Scientist: The target is an FMN-dependent dehydrogenase from Actinomycetes: MPSYRTVLTVAALRPGRSPGDVEDAARAAVEATTTLEAFQVGIVAGEPHVTVRFTGVDDAEAREVHERVTVAVDAVAETPRRLLGKVVAGRTVPLATGPGAWRE

The starting nanobody, numbered sequentially, is: QLQLVESGGGLVQAGGSMRLSCAASGSISNILMGWHRQAPGKQRELVAAIVLDSPLYDDSVKGRFTISRDNTKNTVYLQMNSLKVEDTAVYYCARLGPSYPGDPAYWGQGTQVTVSS

Here is the predicted structure of the unmutated complex.
């Protein structure tokens, strides 16, 4: 079963939210329909991000999961930049998403 | 606008310890914070960050440096142990975010750390 990644930059937590709320929101959003493989935090070029790795049967399902994760996490943290990728041979290959996916 | 002021730098002998502080002019509880350094003739590099609950470190400082924050004091700390001559740099506190690193409003003025052999 293919693996996918939703990568969200994180600018700040929304008022009254905690760091644990971010992982909880991502997990709940993924696990509504599929399997969470990993939740990771990182920094690339000085930008903090979270990576939500999940399984999907195909790219169409992955887009649905990506949108659900994005909405759920945005309720707890400002996430101005977003990316959906497919894991191919250990690499993340970006997938196109709907309009407004890259908002700052 | 959030203003950041670093302090605690100075001269220290190799093997020594030093604690840097970054005082913020307002609440830091909801924002992401980090420390960078710039050695003479080199580019500014990330040293440590707190991303959500996770401290992250450059490989060159893992096990020697510890980042922490006290939200009640609006302060971020960098505890530096087992210091080496190559740790000599100006250390900058920064708010991490979408305009980072190009926005000078996200940076403090820096504090000099000099490690002598």
């Amino acid at each position: 079963m293919p693996s996918y990644r939703t990568v969200l930059t994180v600018a700040a937590l929304r008022p009254g939210r905690s760091p644990g709320d971010v992982e909880d929101a991502a997990r709940a959003a993924v696990e509504a329909t599929t399997t969470l493989e990993a939740f990771q935090v990182g920094i690339v070029a000085g930008e903090p991000h979270v990576t939500v790795r999940f399984t999907g049967v195909d790219d169409a399902e992955a887009r649905e999961v990506h949108e659900r994760v994005t909405v759920a996490v945005d309720a707890v943290a400002e996430t101005p930049r977003r990316l959906l990728g497919k894991v191919v041979a250990g690499r993340t290959v970006p997938l196109a998403t709907g309009p407004g996916a890259w908002r700052e | 606008q959030l203003q950041l002021v670093e302090s605690g730098g100075g001269l220290v002998q190799a093997g020594g310890s030093m604690r840097l502080s970054c005082a913020a002019s307002g609440s830091i509880s909801n924002i992401l914070m980090g420390w960078h350094r710039q050695a003479p003739g080199k580019q500014r590099e990330l040293v440590a960050a707190i991303v959500l609950d996770s401290p992250l470190y450059d490989d060159s400082v893992k096990g020697r440096f510890t980042i922490s924050r006290d939200n009640t004091k609006n302060t971020v700390y960098l505890q530096m142990n087992s210091l080496k001559v190559e740790d000599t740099a100006v250390y900058y506190c920064a708010r991490l975010g979408p305009s980072y690193p190009g926005d000078p409003a996200y940076w403090g003025q820096g504090t000099q750390v000099t490690v002598s052999s």

All structures and changes in binding discussed here are computed predictions, not laboratory measurements.

The first step combines Asn30Glu, Leu52Arg and Pro98Arg. The binder's Asn30 pairs backbones with target Leu13, Leu52 touches target Leu13, Pro19, Val22 and Val41, and Pro98 rests on target Ala11. What happens?

Colleague: The calculation strongly disfavors the trio and yields no reliable pose. Charge on a nonpolar patch is a plausible cause, but no single edit can be blamed. The starting design remains our template, the best so far.

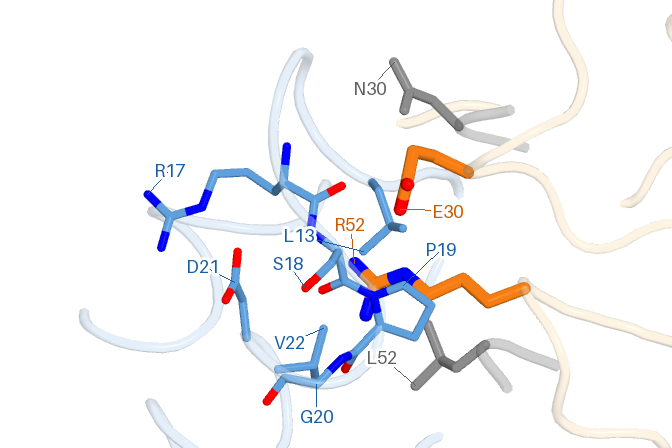
Leu52Arg and Asn30Glu overlaid on the earlier pose near target Leu13, Pro19 and Val22, with old side chains gray, new ones orange and target residues blue. In every panel, a dashed line is a polar contact in that particular model; only those that persist from model to model count as bonds in the text.

Scientist: What about Asn30Phe alone, at that CDR1 contact with target Leu13?

Colleague: It underperforms badly in silico, with no dependable placement. Phenylalanine could make the same backbone bond, so its bulk or an altered loop shape may be responsible.

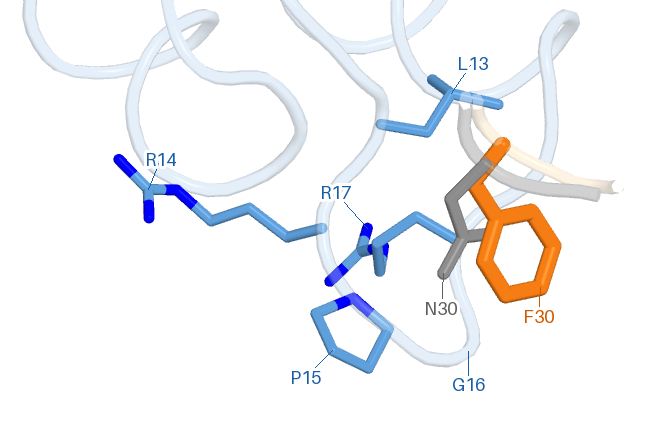
Asn30Phe overlaid on the earlier pose near target Leu13, Arg14 and Pro15.

Scientist: Leu32Thr changes a CDR1 residue lying against target Val10 and Pro48. How does it fare?

Colleague: It is favored and becomes the template. Thr32 hydrogen-bonds to the backbone of target Val10, and both touches and pairs backbones with target Ala11. Its hydroxyl probably suits this exposed backbone. The pose also shifts: binder Leu46, Ala49 and Leu52 gain contacts, while Val51, Leu96 and Pro98 lose some.

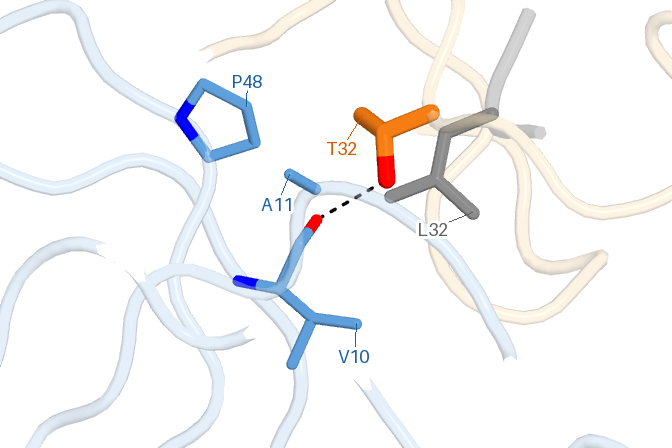
Leu32Thr beside target Val10, Ala11 and Pro48.

Scientist: Next come Leu52His, Asp53Gly and Leu56Phe in CDR2. Leu52 now touches target Val10, Leu13, Pro19 and Val22, Asp53 meets target Pro19, and Leu56 covers target Val41, Gly42, Ile43 and Pro48.

Colleague: Together they are heavily disfavored. No trustworthy pose emerges, so contacts cannot identify a culprit, though the edits may disrupt the loop's largely nonpolar fit.

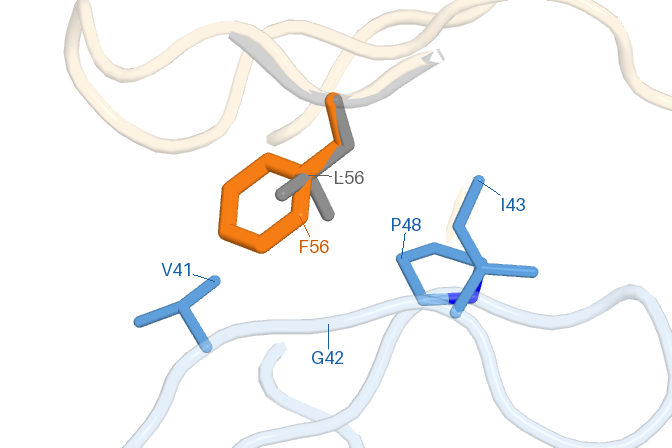
Leu56Phe overlaid on the earlier pose near target Val41, Gly42, Ile43 and Pro48.

Scientist: And Val51Trp, where the valine sits against target Val41 and Pro48?

Colleague: That underperforms the template by a wide margin, leaving the binder's position uncertain. The indole is probably too large for the space.

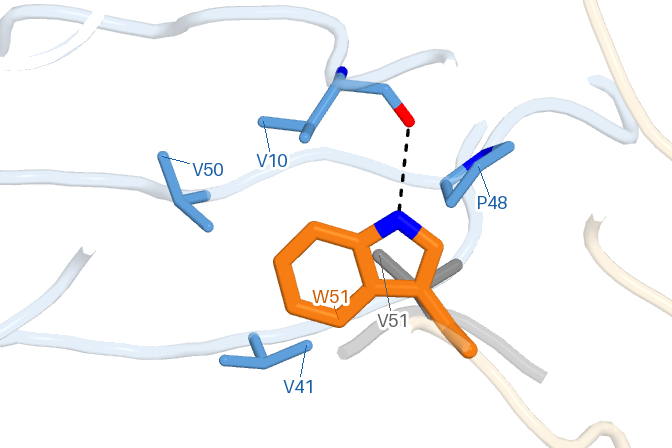
Val51Trp among target Val10, Val41, Pro48 and Val50.

Scientist: What does Leu52Asp do, replacing the leucine on target Val10, Leu13, Pro19 and Val22?

Colleague: The calculation sharply disfavors it and settles on no convincing complex. Burying a carboxylate among those nonpolar side chains would likely strip its water without supplying a partner.

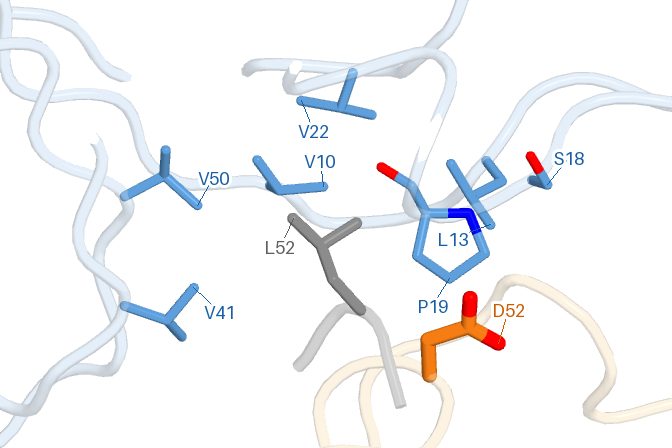
Leu52Asp overlaid on the earlier pose near target Val10, Leu13, Pro19 and Val22.

Scientist: Val51Ile returns to the valine touching target Val41 and Pro48. What is the result?

Colleague: It outperforms the template in silico and is carried forward with Thr32. Ile51 keeps both contacts and adds target Val10 and His49, suggesting that the extra carbon fills spare room. Nearby, binder Leu52 trades target Val10 for Phe39 and Val50, and binder Thr32 reaches target Pro48.

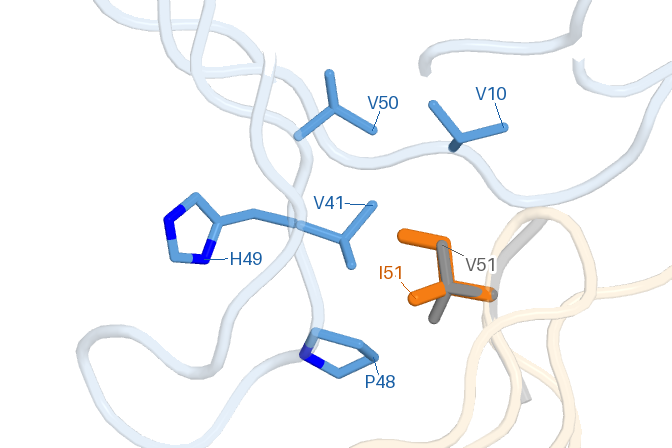
Val51Ile among target Val10, Val41, Pro48 and His49.

Scientist: How about Ile31Tyr? That isoleucine only grazes target Ala11 and Ala12.

Colleague: It comes out about level, so the template keeps Ile31. Tyr31 settles against target Ala12 and binder Leu96 gains target Pro48, but binder Thr32 and Leu52 lose some packing. These changes may cancel.

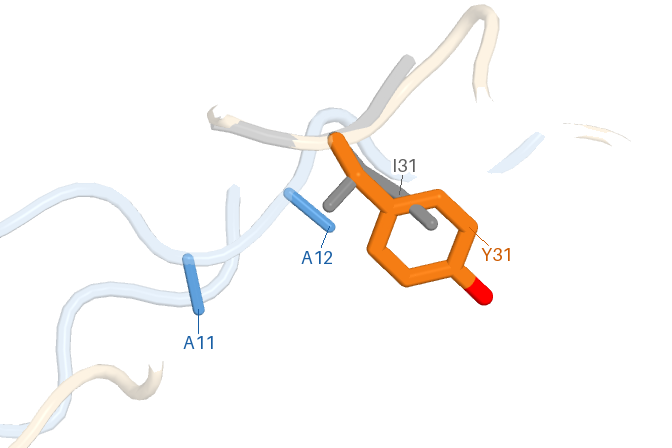
Ile31Tyr beside target Ala11 and Ala12.

Scientist: Leu52Gln replaces a leucine now surrounded by target Leu13, Pro19, Val22, Phe39 and Val50. How does it compare?

Colleague: It is disfavored. Gln52 retains target Leu13 and Pro19 and hydrogen-bonds to the backbone of target Arg17, but gives up the other contacts. Binder Ile51 also loses target Val41 and Pro48. The new bond apparently cannot repay the lost nonpolar packing.

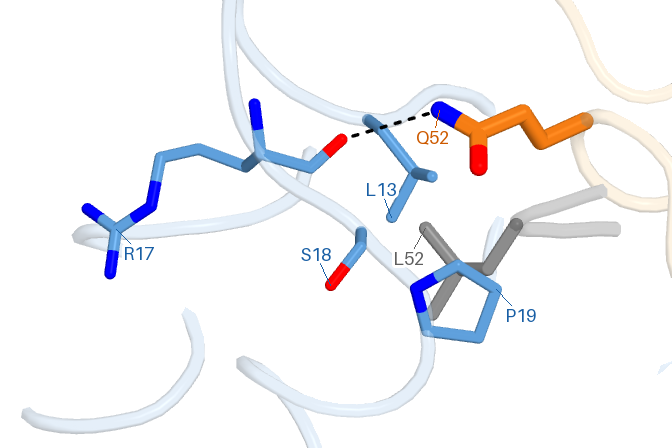
Leu52Gln near target Leu13, Arg17 and Pro19, with the old binder overlaid on the new pose.

Scientist: And Ile51Phe, where the isoleucine meets target Val10, Val41, Pro48 and His49?

Colleague: This variant underperforms in silico. The ring keeps those partners and adds target Val50, yet binder Thr32 and Ala49 lose target Pro48, and binder Leu52 loses target Val22. Its bulk may push its neighbors out of place.

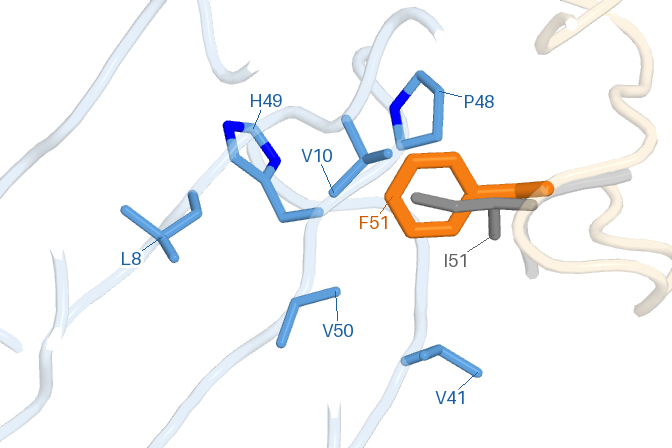
Ile51Phe among target Val10, Val41, Pro48, His49 and Val50.

Scientist: The next step joins Ile31Tyr with Pro98Ala and Pro104Leu in CDR3. Ile31 brushes target Ala11 and Ala12, Pro98 brushes target Pro80 and Arg81, and Pro104 has no lasting contact.

Colleague: The calculation favors this set, and all three enter the template. Tyr31 lies against target Ala12, Ala98 only skims the target, and Leu104 still lacks a steady partner. Binder Leu96 moves from target Ala11 to Pro48, while binder Thr32 loses packing but keeps its hydrogen bonds. The contacts do not explain the gain. Since Ile31Tyr alone is neutral, replacing one or both prolines may help the loop settle, perhaps in concert with the tyrosine.

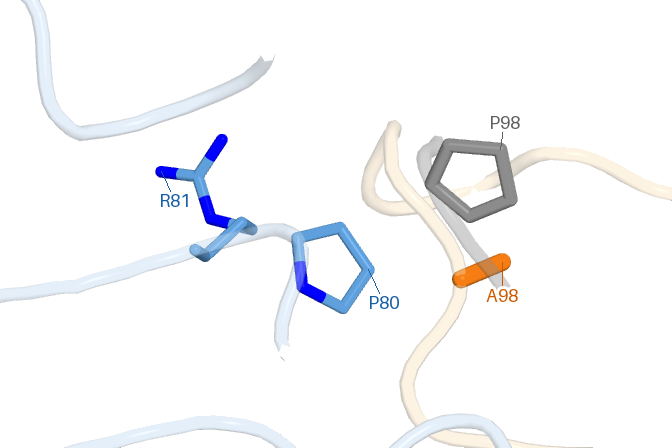
Pro98Ala near target Pro80 and Arg81.

Scientist: What about Thr32Val, given the threonine's hydrogen bonds to target Val10 and Ala11?

Colleague: It is strongly disfavored, and no reliable pose remains. Valine is nearly the same size but has a methyl in place of the hydroxyl, which suggests that the side-chain bond to the target backbone matters greatly.

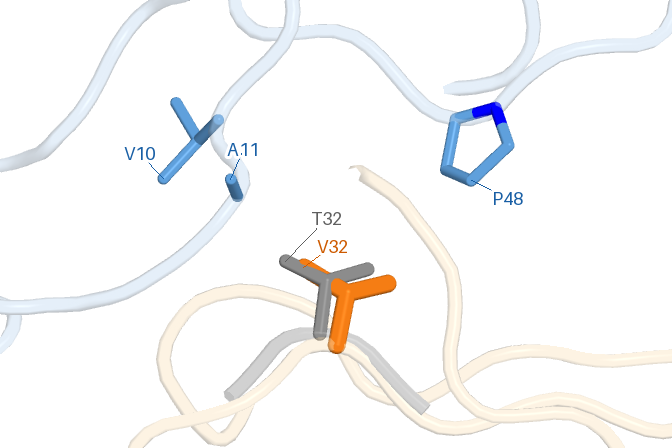
Thr32Val beside target Val10, Ala11 and Pro48.

Scientist: How does Ile51Phe fare on the current template, where Ile51 still touches target Val10, Val41, Pro48 and His49?

Colleague: Again it underperforms. Phe51 adds target Val50, but binder Asn30, Ala49 and Leu52 lose packing against target Leu13, Pro48 and Val22, respectively. The similar result in both backgrounds supports a size limit here.

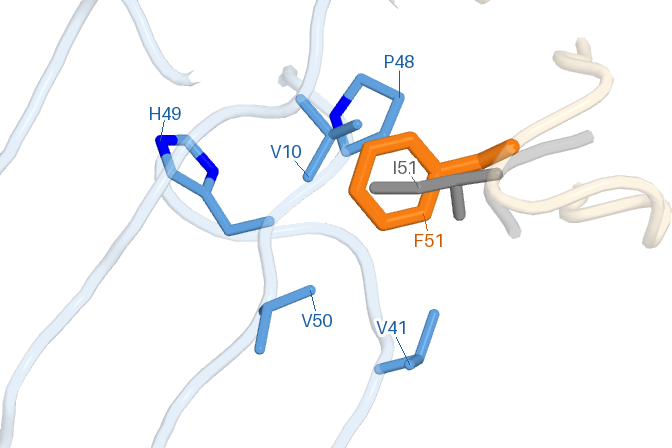
Ile51Phe with target Val10, Val41, Pro48, His49 and Val50.

Scientist: Consider Leu96Arg, Ala98Gly and Pro101Gly. Binder Leu96 rests on target Pro48, Ala98 lightly touches target Ala11, Pro80 and Arg81, and Pro101 has no consistent partner.

Colleague: The combination is disfavored by the calculation. Arg96 contacts target Ala11 instead of Pro48, Gly98 grazes target Glu78, and Gly101 remains unengaged. Lost leucine packing or a floppier loop could be responsible, but the effects cannot be separated.

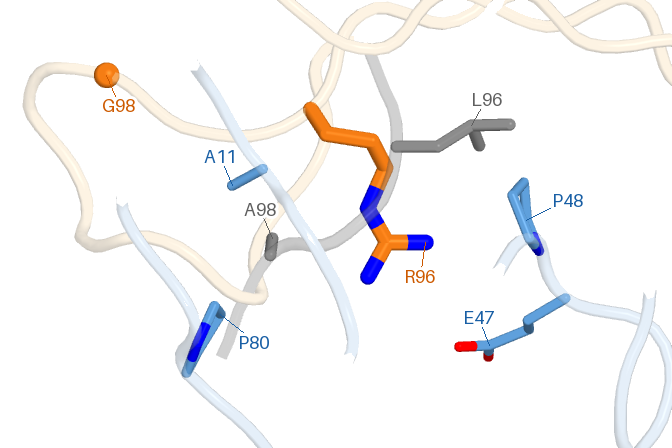
Leu96Arg and Ala98Gly near target Ala11, Glu47, Pro48 and Pro80.

Scientist: And Leu96Pro alone, at the same contact with target Pro48?

Colleague: In silico it underperforms severely. Pro96 instead meets target Ala11, Ala101 and Trp102, and binder Tyr100 reaches target Pro80. Proline may distort the base of CDR3, and like arginine it gives up target Pro48.

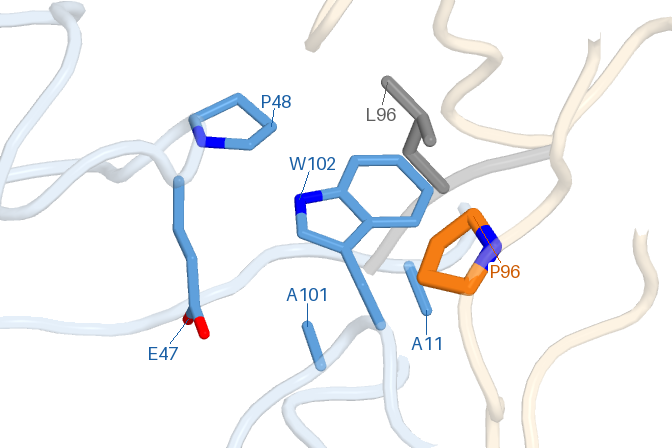
Leu96Pro near target Ala11, Pro48, Ala101 and Trp102.

Scientist: What follows from Ser99Asp, Tyr100Ser and Pro101Gly? Binder Ser99 skims target Pro80 and Arg81, while the other two have no stable contact.

Colleague: The calculation shows no clear preference, so the template stands. Asp99 forms a salt bridge with target Arg81, Ser100 hydrogen-bonds to target Glu47, and Gly101 gains no partner. Such polar pairs may only just repay the cost of displacing water and ordering the loop.

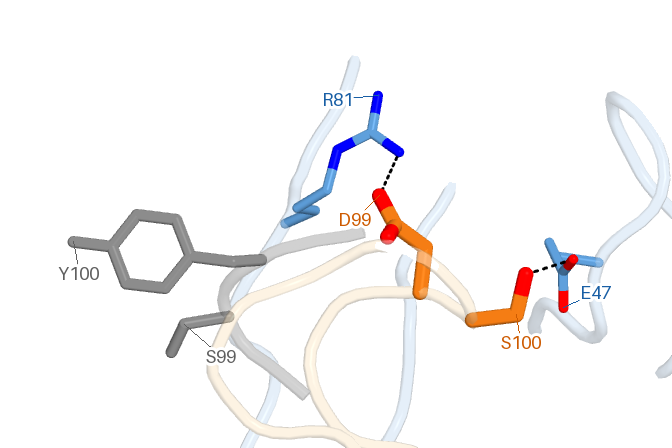
Ser99Asp and Tyr100Ser near target Arg81 and Glu47, with the old binder overlaid on the new pose.

Scientist: Which design is best overall?

Colleague: The template carrying Ile31Tyr, Leu32Thr, Val51Ile, Pro98Ala and Pro104Leu. It far outperforms the start in silico, with a confidently predicted interface. Its sequence is: QLQLVESGGGLVQAGGSMRLSCAASGSISNYTMGWHRQAPGKQRELVAAIILDSPLYDDSVKGRFTISRDNTKNTVYLQMNSLKVEDTAVYYCARLGASYPGDLAYWGQGTQVTVSS

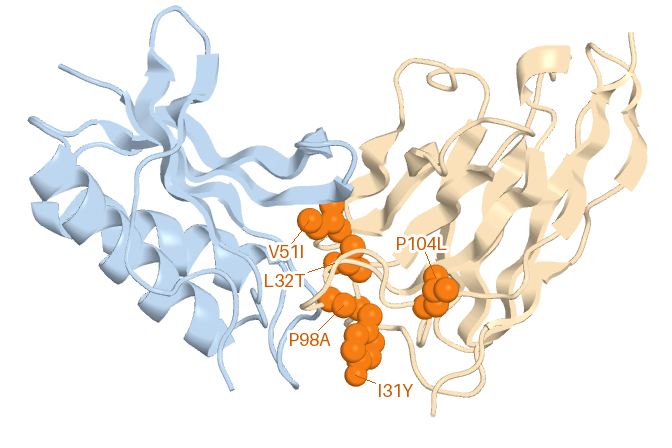
The whole final complex, with the target pale blue, the binder pale orange and side chains that differ from the start as orange spheres.

Scientist: What does this target want from a binder?

Colleague: The predictions favor backbone hydrogen bonding beside a closely fitted nonpolar patch. In CDR1, that means Asn30 pairing with target Leu13, and the small, hydroxyl-bearing Thr32 bonding to target Val10 and Ala11. In CDR2, they favor medium aliphatic side chains: Ile51 against target Val10, Val41, Pro48 and His49, and Leu52 against target Leu13, Pro19, Val22 and Val50. Binder Leu46, Ala49, Leu56 and Leu96 complete the packing around target Pro48.

They disfavor aromatic bulk at binder positions 30 and 51, losing the hydroxyl at 32, polar or charged residues at 52, and proline at 96. Positions 99 to 101 appear more tolerant, but the polar contacts added there bring no predicted gain.